Our target is a CENP-V/GFA domain-containing protein from Pseudomonadota. The site we are looking at is built mostly from strands and the loops around them, and it mixes aromatic and other nonpolar side chains with serines and charged groups.

Here is the target sequence: MNTGSCLCGEIQFKVSATPQKVSHCHCFMCQKQHGAAFATYARFKRVDITYLSGIESLRTYRSSAEVERKFCMLCGSNIEWAMPAIMSDCVAIALASLDDQSFVGEIKVLHRQSSAQWLDASCVIEDD

And here is the starting design, a helical minibinder of 63 residues: GRERMYRKLFNALKKVVPAKNARKLVKLAKGNMKRYRALMRAAKEKDKKALHEALTWVLRERN

Computed backbone of the complex, before any changes:
């Protein structure tokens, strides 16, 4: 059994299975939603996700007619990406919200052609 | 019957997205009238956001 939460801990959930797929999505919508070069989601069956507390703090943004993106209203953490009307059995969970990510092996990269222009910029490492 | 229905969907979709993506979206609609109607509506309305997000789902599901 694995667990997950938003940043502030208001929303707590558990997952009762390993995910079906894991993806990095580089599309512009994911970049804007997450303030990041890409968003990483793990795909689960809806029945495998159980909210333990704080579900009333989940808010929904409908990014298009069929897609709902859910996030914590207190801290802004993105939790769900789903198509509830036409893919009601499935949900994508923000991978970073899970406490144990050791199951991750192969990651599918989506929309790489839309990736951030700075994705491959040189890095200066500031270690502690 | 059904082949004509899906051909109509493909023709509508390719006006908005590349043909290769239109073919992937038609596969999403096969056997499901809710999906067919949602995709046809999005194509006719030229709703690129909806078609992009439906394509994102298809890509997440592929092996």
């Amino acid at each position: 059994m694995n667990t997950g939460s938003c940043l502030c801990g208001e929303i707590q959930f558990k997952v009762s299975a390993t995910p079906q797929k894991v993806s990095h999505c580089h599309c512009f919508m994911c970049q804007k939603q997450h303030g990041a070069a890409f968003a990483t989601y793990a795909r689960f069956k809806r029945v495998d996700i159980t909210y333990l507390s704080g579900i009333e703090s989940l808010r929904t943004y409908r990014s298009s007619a069929e897609v709902e993106r859910k996030f914590c209203m207190l801290c802004g953490s993105n939790i769900e990406w789903a198509m509830p009307a036409i893919m009601s059995d499935c949900v994508a969970i923000a991978l970073a919200s899970l406490d144990d990510q050791s199951f991750v092996g192969e990651i599918k990269v989506l929309h790489r052609q839309s990736s951030a222009q700075w994705l491959d910029a040189s890095c200066v490492i500031e270690d502690d | 019957g059904r082949e004509r229905m899906y051909r109509k969907l493909f023709n509508a979709l390719k006006k908005v997205v590349p043909a290769k993506n239109a073919r992937k979206l038609v596969k999403l609609a096969k056997g499901n009238m809710k999906r067919y109607r949602a995709l046809m509506r999005a194509a006719k309305e030229k709703d690129k956001k909806a078609l992009h997000e439906a394509l994102t789902w298809v890509l997440r599901e592929r092996n």

Every structure here is predicted, and every verdict on binding is computed from those structures rather than measured. Each trial makes one or more replacements in the baseline, meaning the best binder so far. At the start, the binder meets the target mainly through its fourth helix, with further contacts from its third helix and its tail.

Trial 1 is Trp57Met, and computed binding goes down sharply. The tryptophan, in the fourth helix, rests against the target's Arg43, Trp81, Met83 and Met87. With methionine, the binder cannot be placed reliably, so we have no new contacts to read. Perhaps the slimmer chain cannot make up for the broad ring unaided.

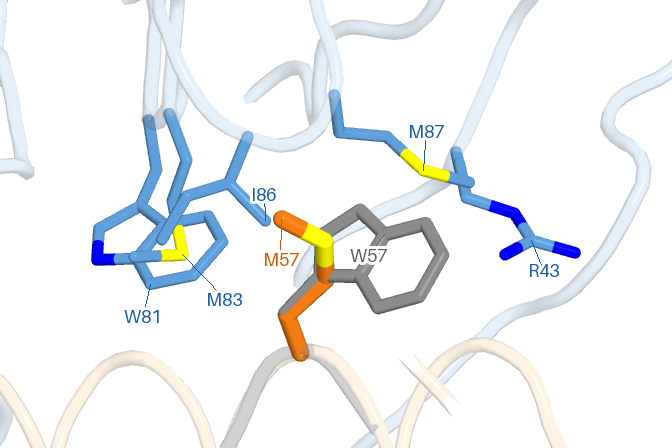
Trp57Met near the target's Arg43, Trp81 and Met83, with the old side chain gray, the new one orange and target residues blue. These views use one predicted model apiece and draw its polar contacts as dashes; only those that persist from model to model count as bonds in the text.

Trial 2, Glu53Asp + Leu59Ala + Arg62Leu, comes out far behind in the prediction. Binder Glu53 forms a salt bridge with target Arg69 and hydrogen bonds with target Ser63, Ser64 and Trp81, while binder residues 59 and 62 bond to target Lys108 through their backbones. The variant's position is uncertain. Aspartate may be too short for that network, but we cannot separate the three replacements.

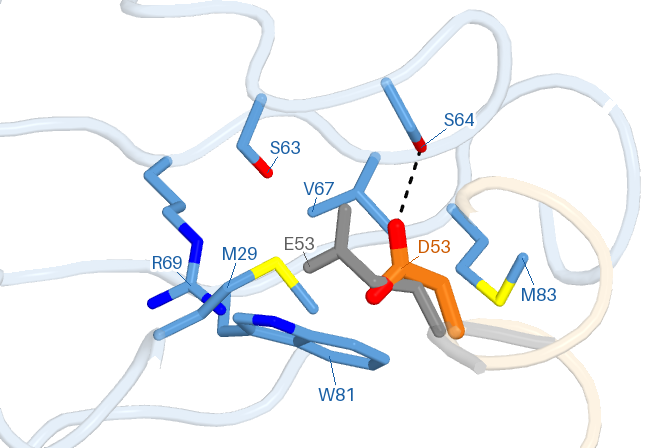
Glu53Asp beside the target's Ser63, Ser64, Arg69 and Trp81.

In trial 3, Arg60Tyr is computed to be unfavorable. Near the end of the fourth helix, the arginine hydrogen-bonds to target Ser23 and lies against target Tyr41, Trp81 and Leu110. Tyrosine yields no dependable arrangement; a rigid ring may suit this spot less well than a flexible chain.

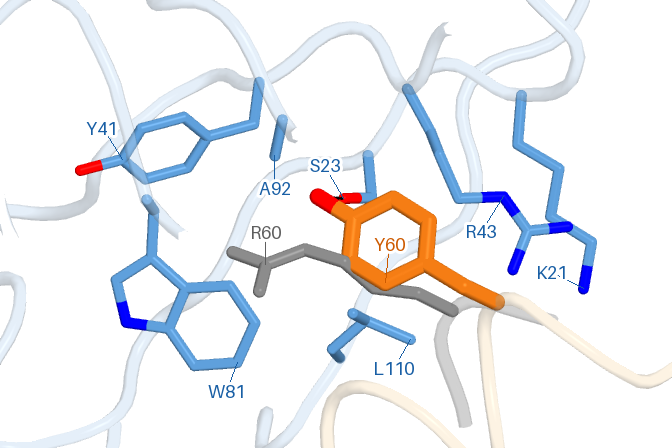
Arg60Tyr among the target's Ser23, Tyr41, Trp81 and Leu110.

With Lys49Asn + Arg62Glu + Asn63Gln in trial 4, computed binding goes down. The lysine, early in the fourth helix, touches target Met29 and Ser64, and the two tail residues hydrogen-bond to target Lys108 and Lys21, respectively. The new contacts are unresolved, and any of the three replacements could be responsible.

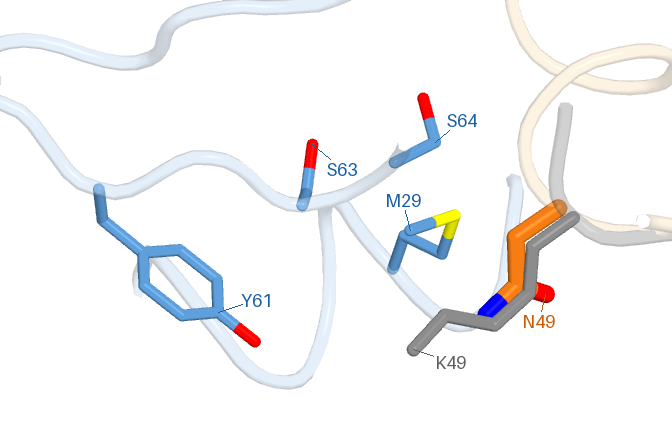
Lys49Asn with the target's Met29, Tyr61, Ser63 and Ser64.

Trial 5 makes the single replacement Lys49Glu, which comes out behind in the prediction. Here the charge reverses beside target Met29 and Ser64, and no trustworthy complex emerges. Lysine's long stem may pack better there, or a negative charge may sit poorly one turn from the binder's own Glu53.

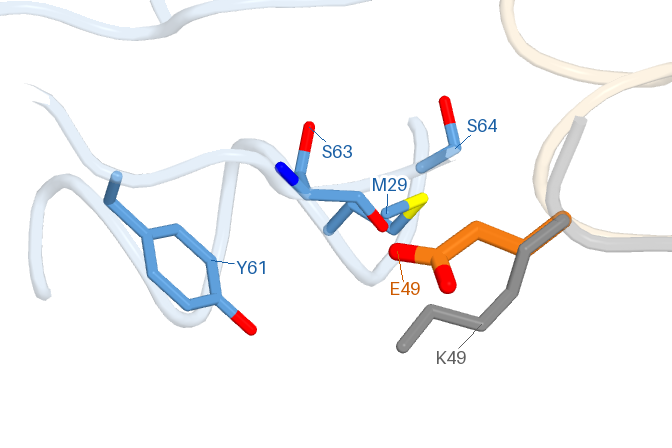
Lys49Glu, laid onto the earlier design's pose, near the target's Met29 and Ser64.

Trial 6 is Ala50Ser, and computed binding goes up by a wide margin. The alanine, in the fourth helix, only grazes target Ser64, whereas serine hydrogen-bonds to the backbone of target Ala65. Binder Glu53 also gains packing against target Ser64, although binder Leu59 and Arg60 give up some of theirs. A small hydroxyl plausibly fastens the helix to this target loop. Ser50 joins the baseline.

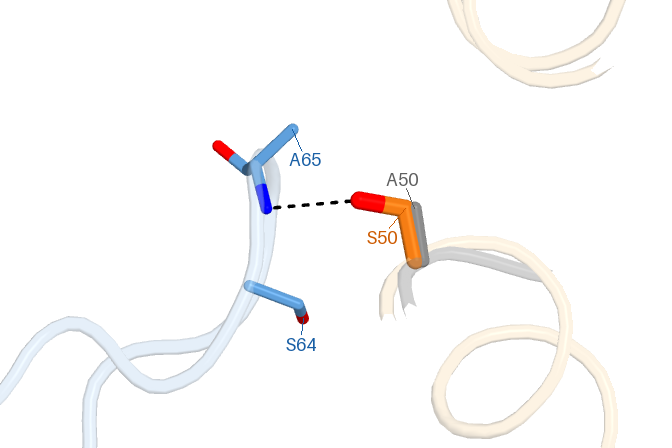
Ala50Ser next to the target's Ser64 and Ala65.

In trial 7, Ser50Glu + Glu53Lys + Glu61Asn is computed to be strongly unfavorable. It removes the serine hydroxyl along with the glutamates that pair with target Arg69 and Arg43. The binder has no clear placement, but a lysine facing the target's Arg69 would be expected to be repelled.

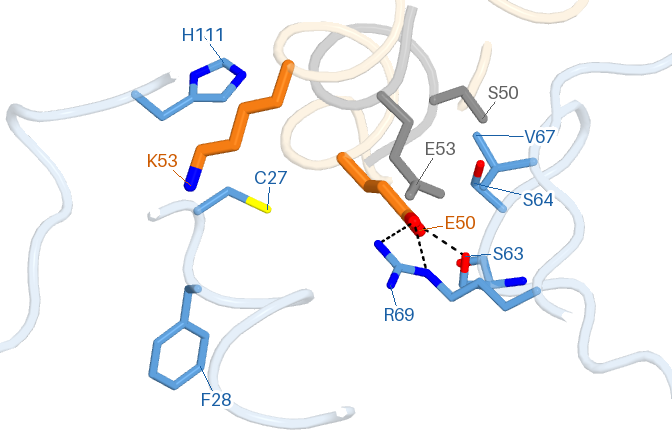
Glu53Lys + Ser50Glu near the target's Ser63, Ser64, Val67 and Arg69.

Lys49Met + Leu55Ile + Leu59Phe, trial 8, comes out well behind in the prediction. In the baseline, the lysine meets target Met29 and Ser64, binder Leu55 just brushes target His111, and the backbone of binder Leu59 bonds to target Lys108. The variant's model is too uncertain to tell us which replacement hurts.

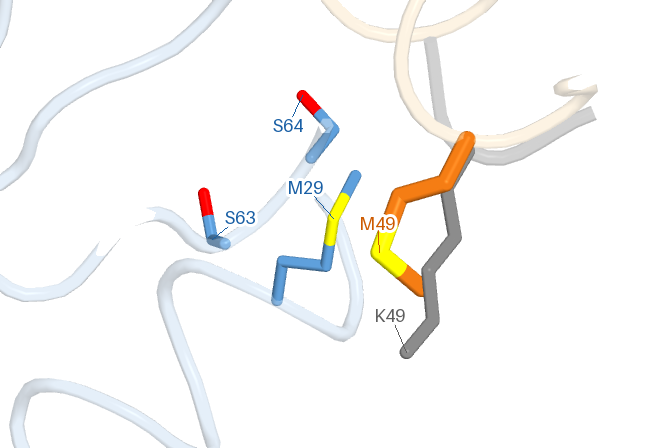
Lys49Met beside the target's Met29, Ser63 and Ser64.

Trial 9 puts Arg60Tyr into the baseline carrying Ser50, and computed binding goes down steeply. The arginine here bonds to target Ser23 and leans on target Arg43. Tyrosine again leaves the docking unsettled, so the serine farther along the helix does not rescue it.

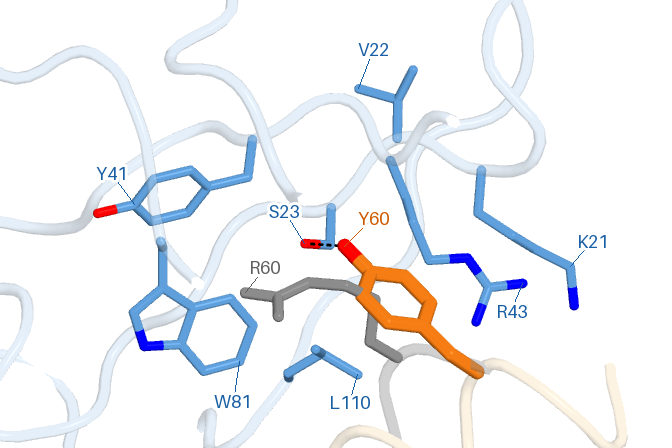
Arg60Tyr with the target's Ser23, Tyr41 and Arg43.

Trial 10 does the same with Trp57Met, which is computed to be highly unfavorable. The ring covers target Trp81, Met83 and Met87, and without it no reliable fit appears. As a lone replacement, this methionine loses on both backgrounds.

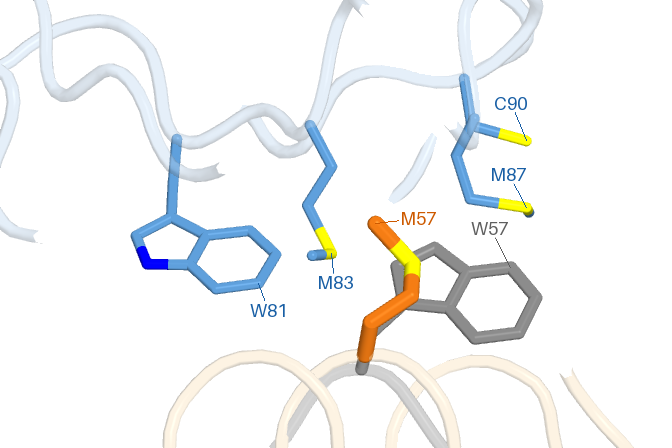
Trp57Met amid the target's Trp81, Met83, Met87 and Cys90.

For trial 11, Ser50Thr + Glu53Arg + Arg60Asp, computed binding goes a long way down. The original residues bond to the target's Ala65 backbone, Arg69 and Ser23, respectively; what their successors touch is unclear. The two charge reversals are natural suspects, and we learn little about threonine itself.

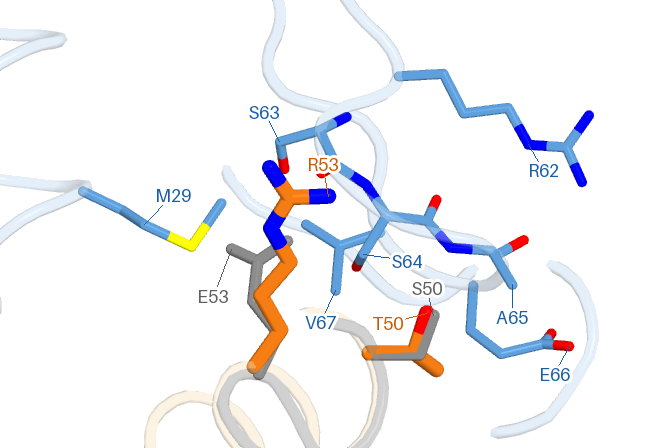
Glu53Arg + Ser50Thr, laid onto the earlier design's pose, near the target's Ser63, Ser64 and Ala65.

Trial 12 moves to the second helix with Leu28Phe, and computed binding stays about level. Leucine touches target Met87, while phenylalanine touches target Ile86. Elsewhere, binder Trp57 picks up target Cys90, and binder Arg35 lets go of target Met87. It looks like an even trade, and the baseline keeps leucine.

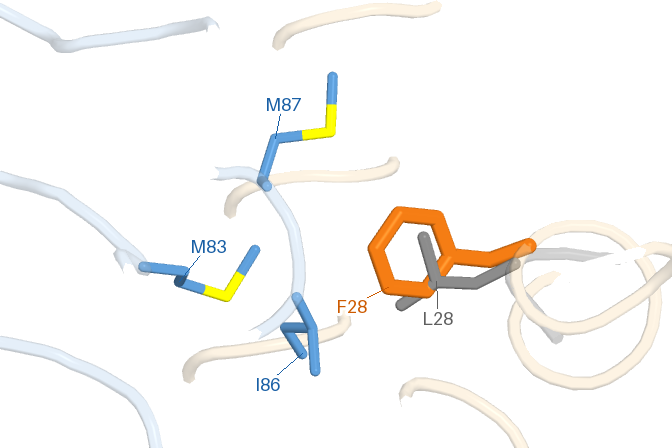
Leu28Phe beside the target's Met83, Ile86 and Met87.

Trial 13, Ser50Gly + Trp57Met + Glu61Ile, comes out far behind in the prediction. Gone are the hydroxyl that reaches target Ala65, the ring against target Trp81 and the charge that pairs with target Arg43. No convincing complex forms in the model. Each loss could contribute, and glycine may also loosen the helix.

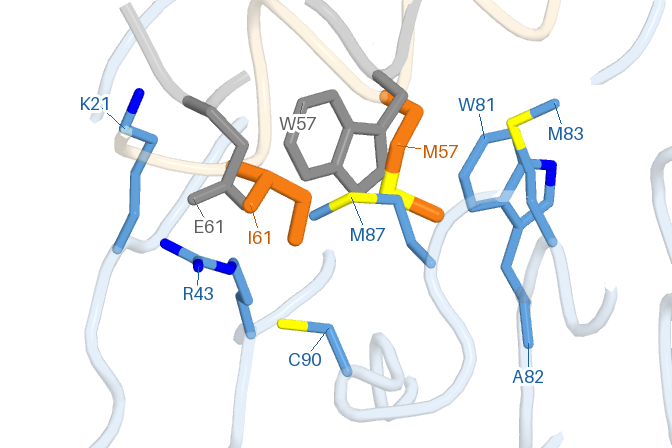
Trp57Met + Glu61Ile near the target's Arg43, Trp81, Met83 and Met87.

In trial 14, Ala54Ile + Trp57Met + Glu61Leu is computed to be very unfavorable. Where alanine hardly reaches target Met83, isoleucine packs against it and target Glu66. Methionine stays on the tryptophan's patch, and leucine spreads over target residues including Trp81, Met87 and Val91. However, the salt bridge to target Arg43 gives way to packing and a backbone hydrogen bond, and binder Leu59 loses its bond to target Lys108. The added nonpolar contact apparently fails to repay what is lost.

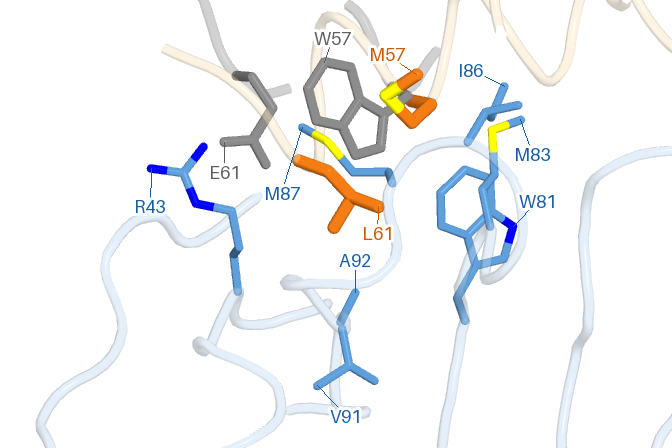
Glu61Leu + Trp57Met, with the old binder laid onto the new pose, near the target's Arg43, Trp81 and Met87.

Trial 15 brings Arg35Tyr + Leu59Asp + Arg60Phe, and computed binding goes down heavily. In the third helix, tyrosine lies against target Met83 and Ile86 but lacks arginine's hydrogen bond to the latter's backbone. Aspartate keeps the backbone bond to target Lys108. Phenylalanine packs broadly, including against target Tyr41 and Leu110, but forfeits the bond to target Ser23. The lost hydrogen bonds may matter, though neither is tested alone here.

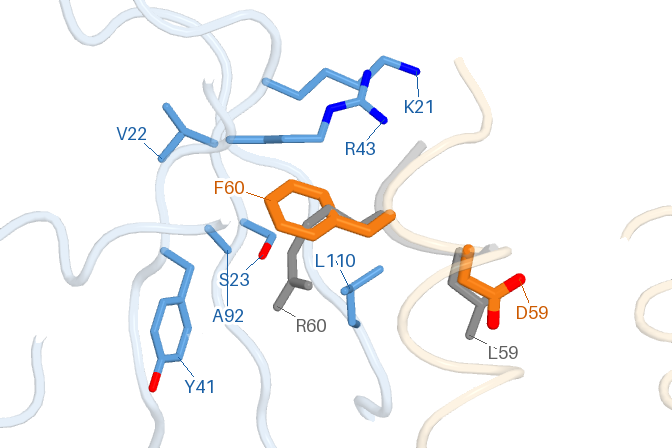
Arg60Phe + Leu59Asp among the target's Lys21, Ser23, Tyr41 and Leu110.

Asp47Lys, trial 16, comes out a long way behind in the prediction. The aspartate sits in the loop before the fourth helix and scarcely meets target Ala65, and the lysine variant cannot be positioned with confidence. The contacts do not explain so large a loss.

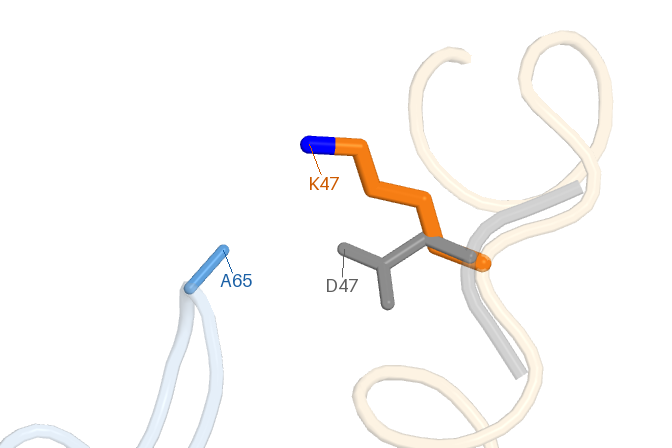
Asp47Lys near the target's Ala65.

Trial 17 combines Leu28Phe + Trp57Met + Arg60Met and is computed to be favorable. Phenylalanine again shifts from target Met87 to Ile86. Binder Met57 keeps the tryptophan's partners and adds target Cys90. Binder Met60 exchanges arginine's contacts with target Ser23 and Arg43 for packing against target Tyr41, Trp81 and Ala92. All three enter the baseline.

Notice that, taken singly, Trp57Met loses badly and Leu28Phe changes little. A flexible, nonpolar chain at binder position 60 may complement the smaller residue at 57 around target Trp81. But Arg60Met is never tried alone, so the credit belongs to the combination.

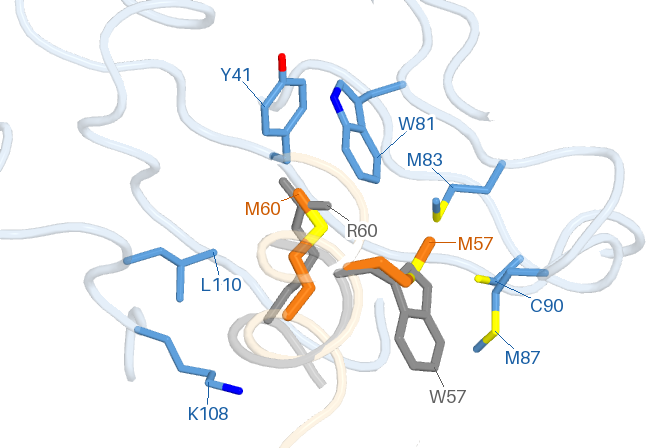
Arg60Met + Trp57Met with the target's Tyr41, Trp81, Met83 and Cys90.

Trial 18 is Ala54Ile, and it comes out ahead in the prediction. From the middle of the fourth helix, alanine only skims target Met83, while isoleucine reaches target Glu66, Met83 and Ile86. Binder Met57 shifts toward target Ala82, and binder Glu53 loses its hydrogen bond to target Trp81. The larger side chain probably fills spare room, which suggests that the loss in trial 14 owes more to its companions or background. Ile54 is kept.

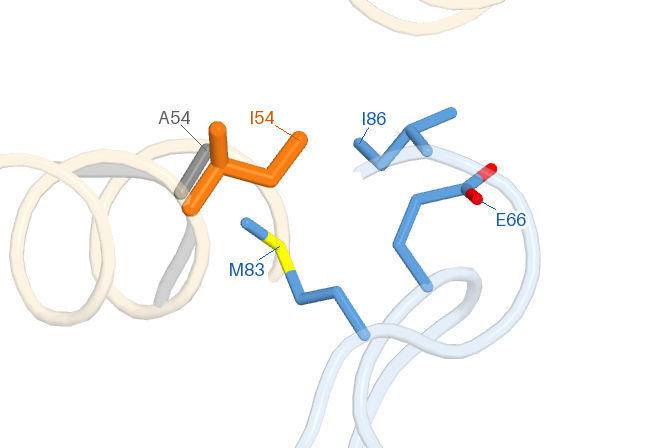
Ala54Ile against the target's Glu66, Met83 and Ile86.

The best design overall therefore carries Leu28Phe + Ala50Ser + Ala54Ile + Trp57Met + Arg60Met. It comes out far ahead of the start in the prediction, with a confidently modelled interface.

Its sequence is: GRERMYRKLFNALKKVVPAKNARKLVKFAKGNMKRYRALMRAAKEKDKKSLHEILTMVLMERN

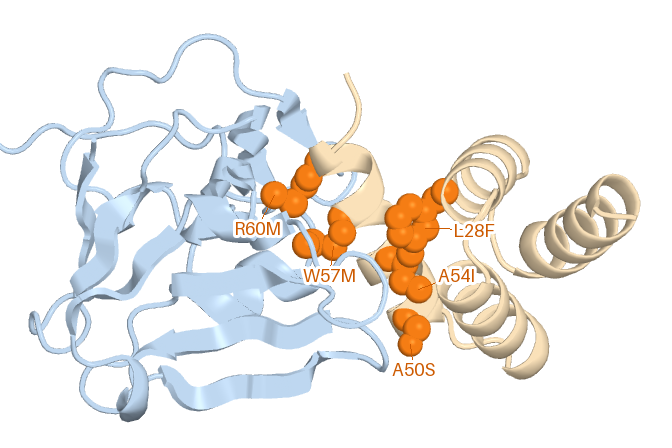
The whole final complex, with the target pale blue, the binder pale orange and the side chains that differ from the start as orange spheres.

So what does this target want from a binder? The predictions favor a helix with polar anchors around a nonpolar patch. On the binder, that means a small hydrogen-bonding serine at 50 for the backbone of target Ala65, glutamate at 53 for target Ser63, Ser64 and Arg69, and glutamate at 61 for target Arg43, although both glutamates are only replaced alongside other residues. Binder His52 and Thr56 meet target His111, binder Arg35 holds the backbone of target Ile86, and the binder backbone at 59 and 62 engages target Lys108.

For the target's Tyr41, Trp81, Met83 and Ile86, the predictions favor isoleucine at binder position 54, plus methionines at 57 and 60 and phenylalanine at 28 taken as a set. They argue against methionine at 57 on its own, an aromatic ring at 60, reversing the charge of binder Asp47 or Lys49, and giving up a salt bridge just to gain more packing.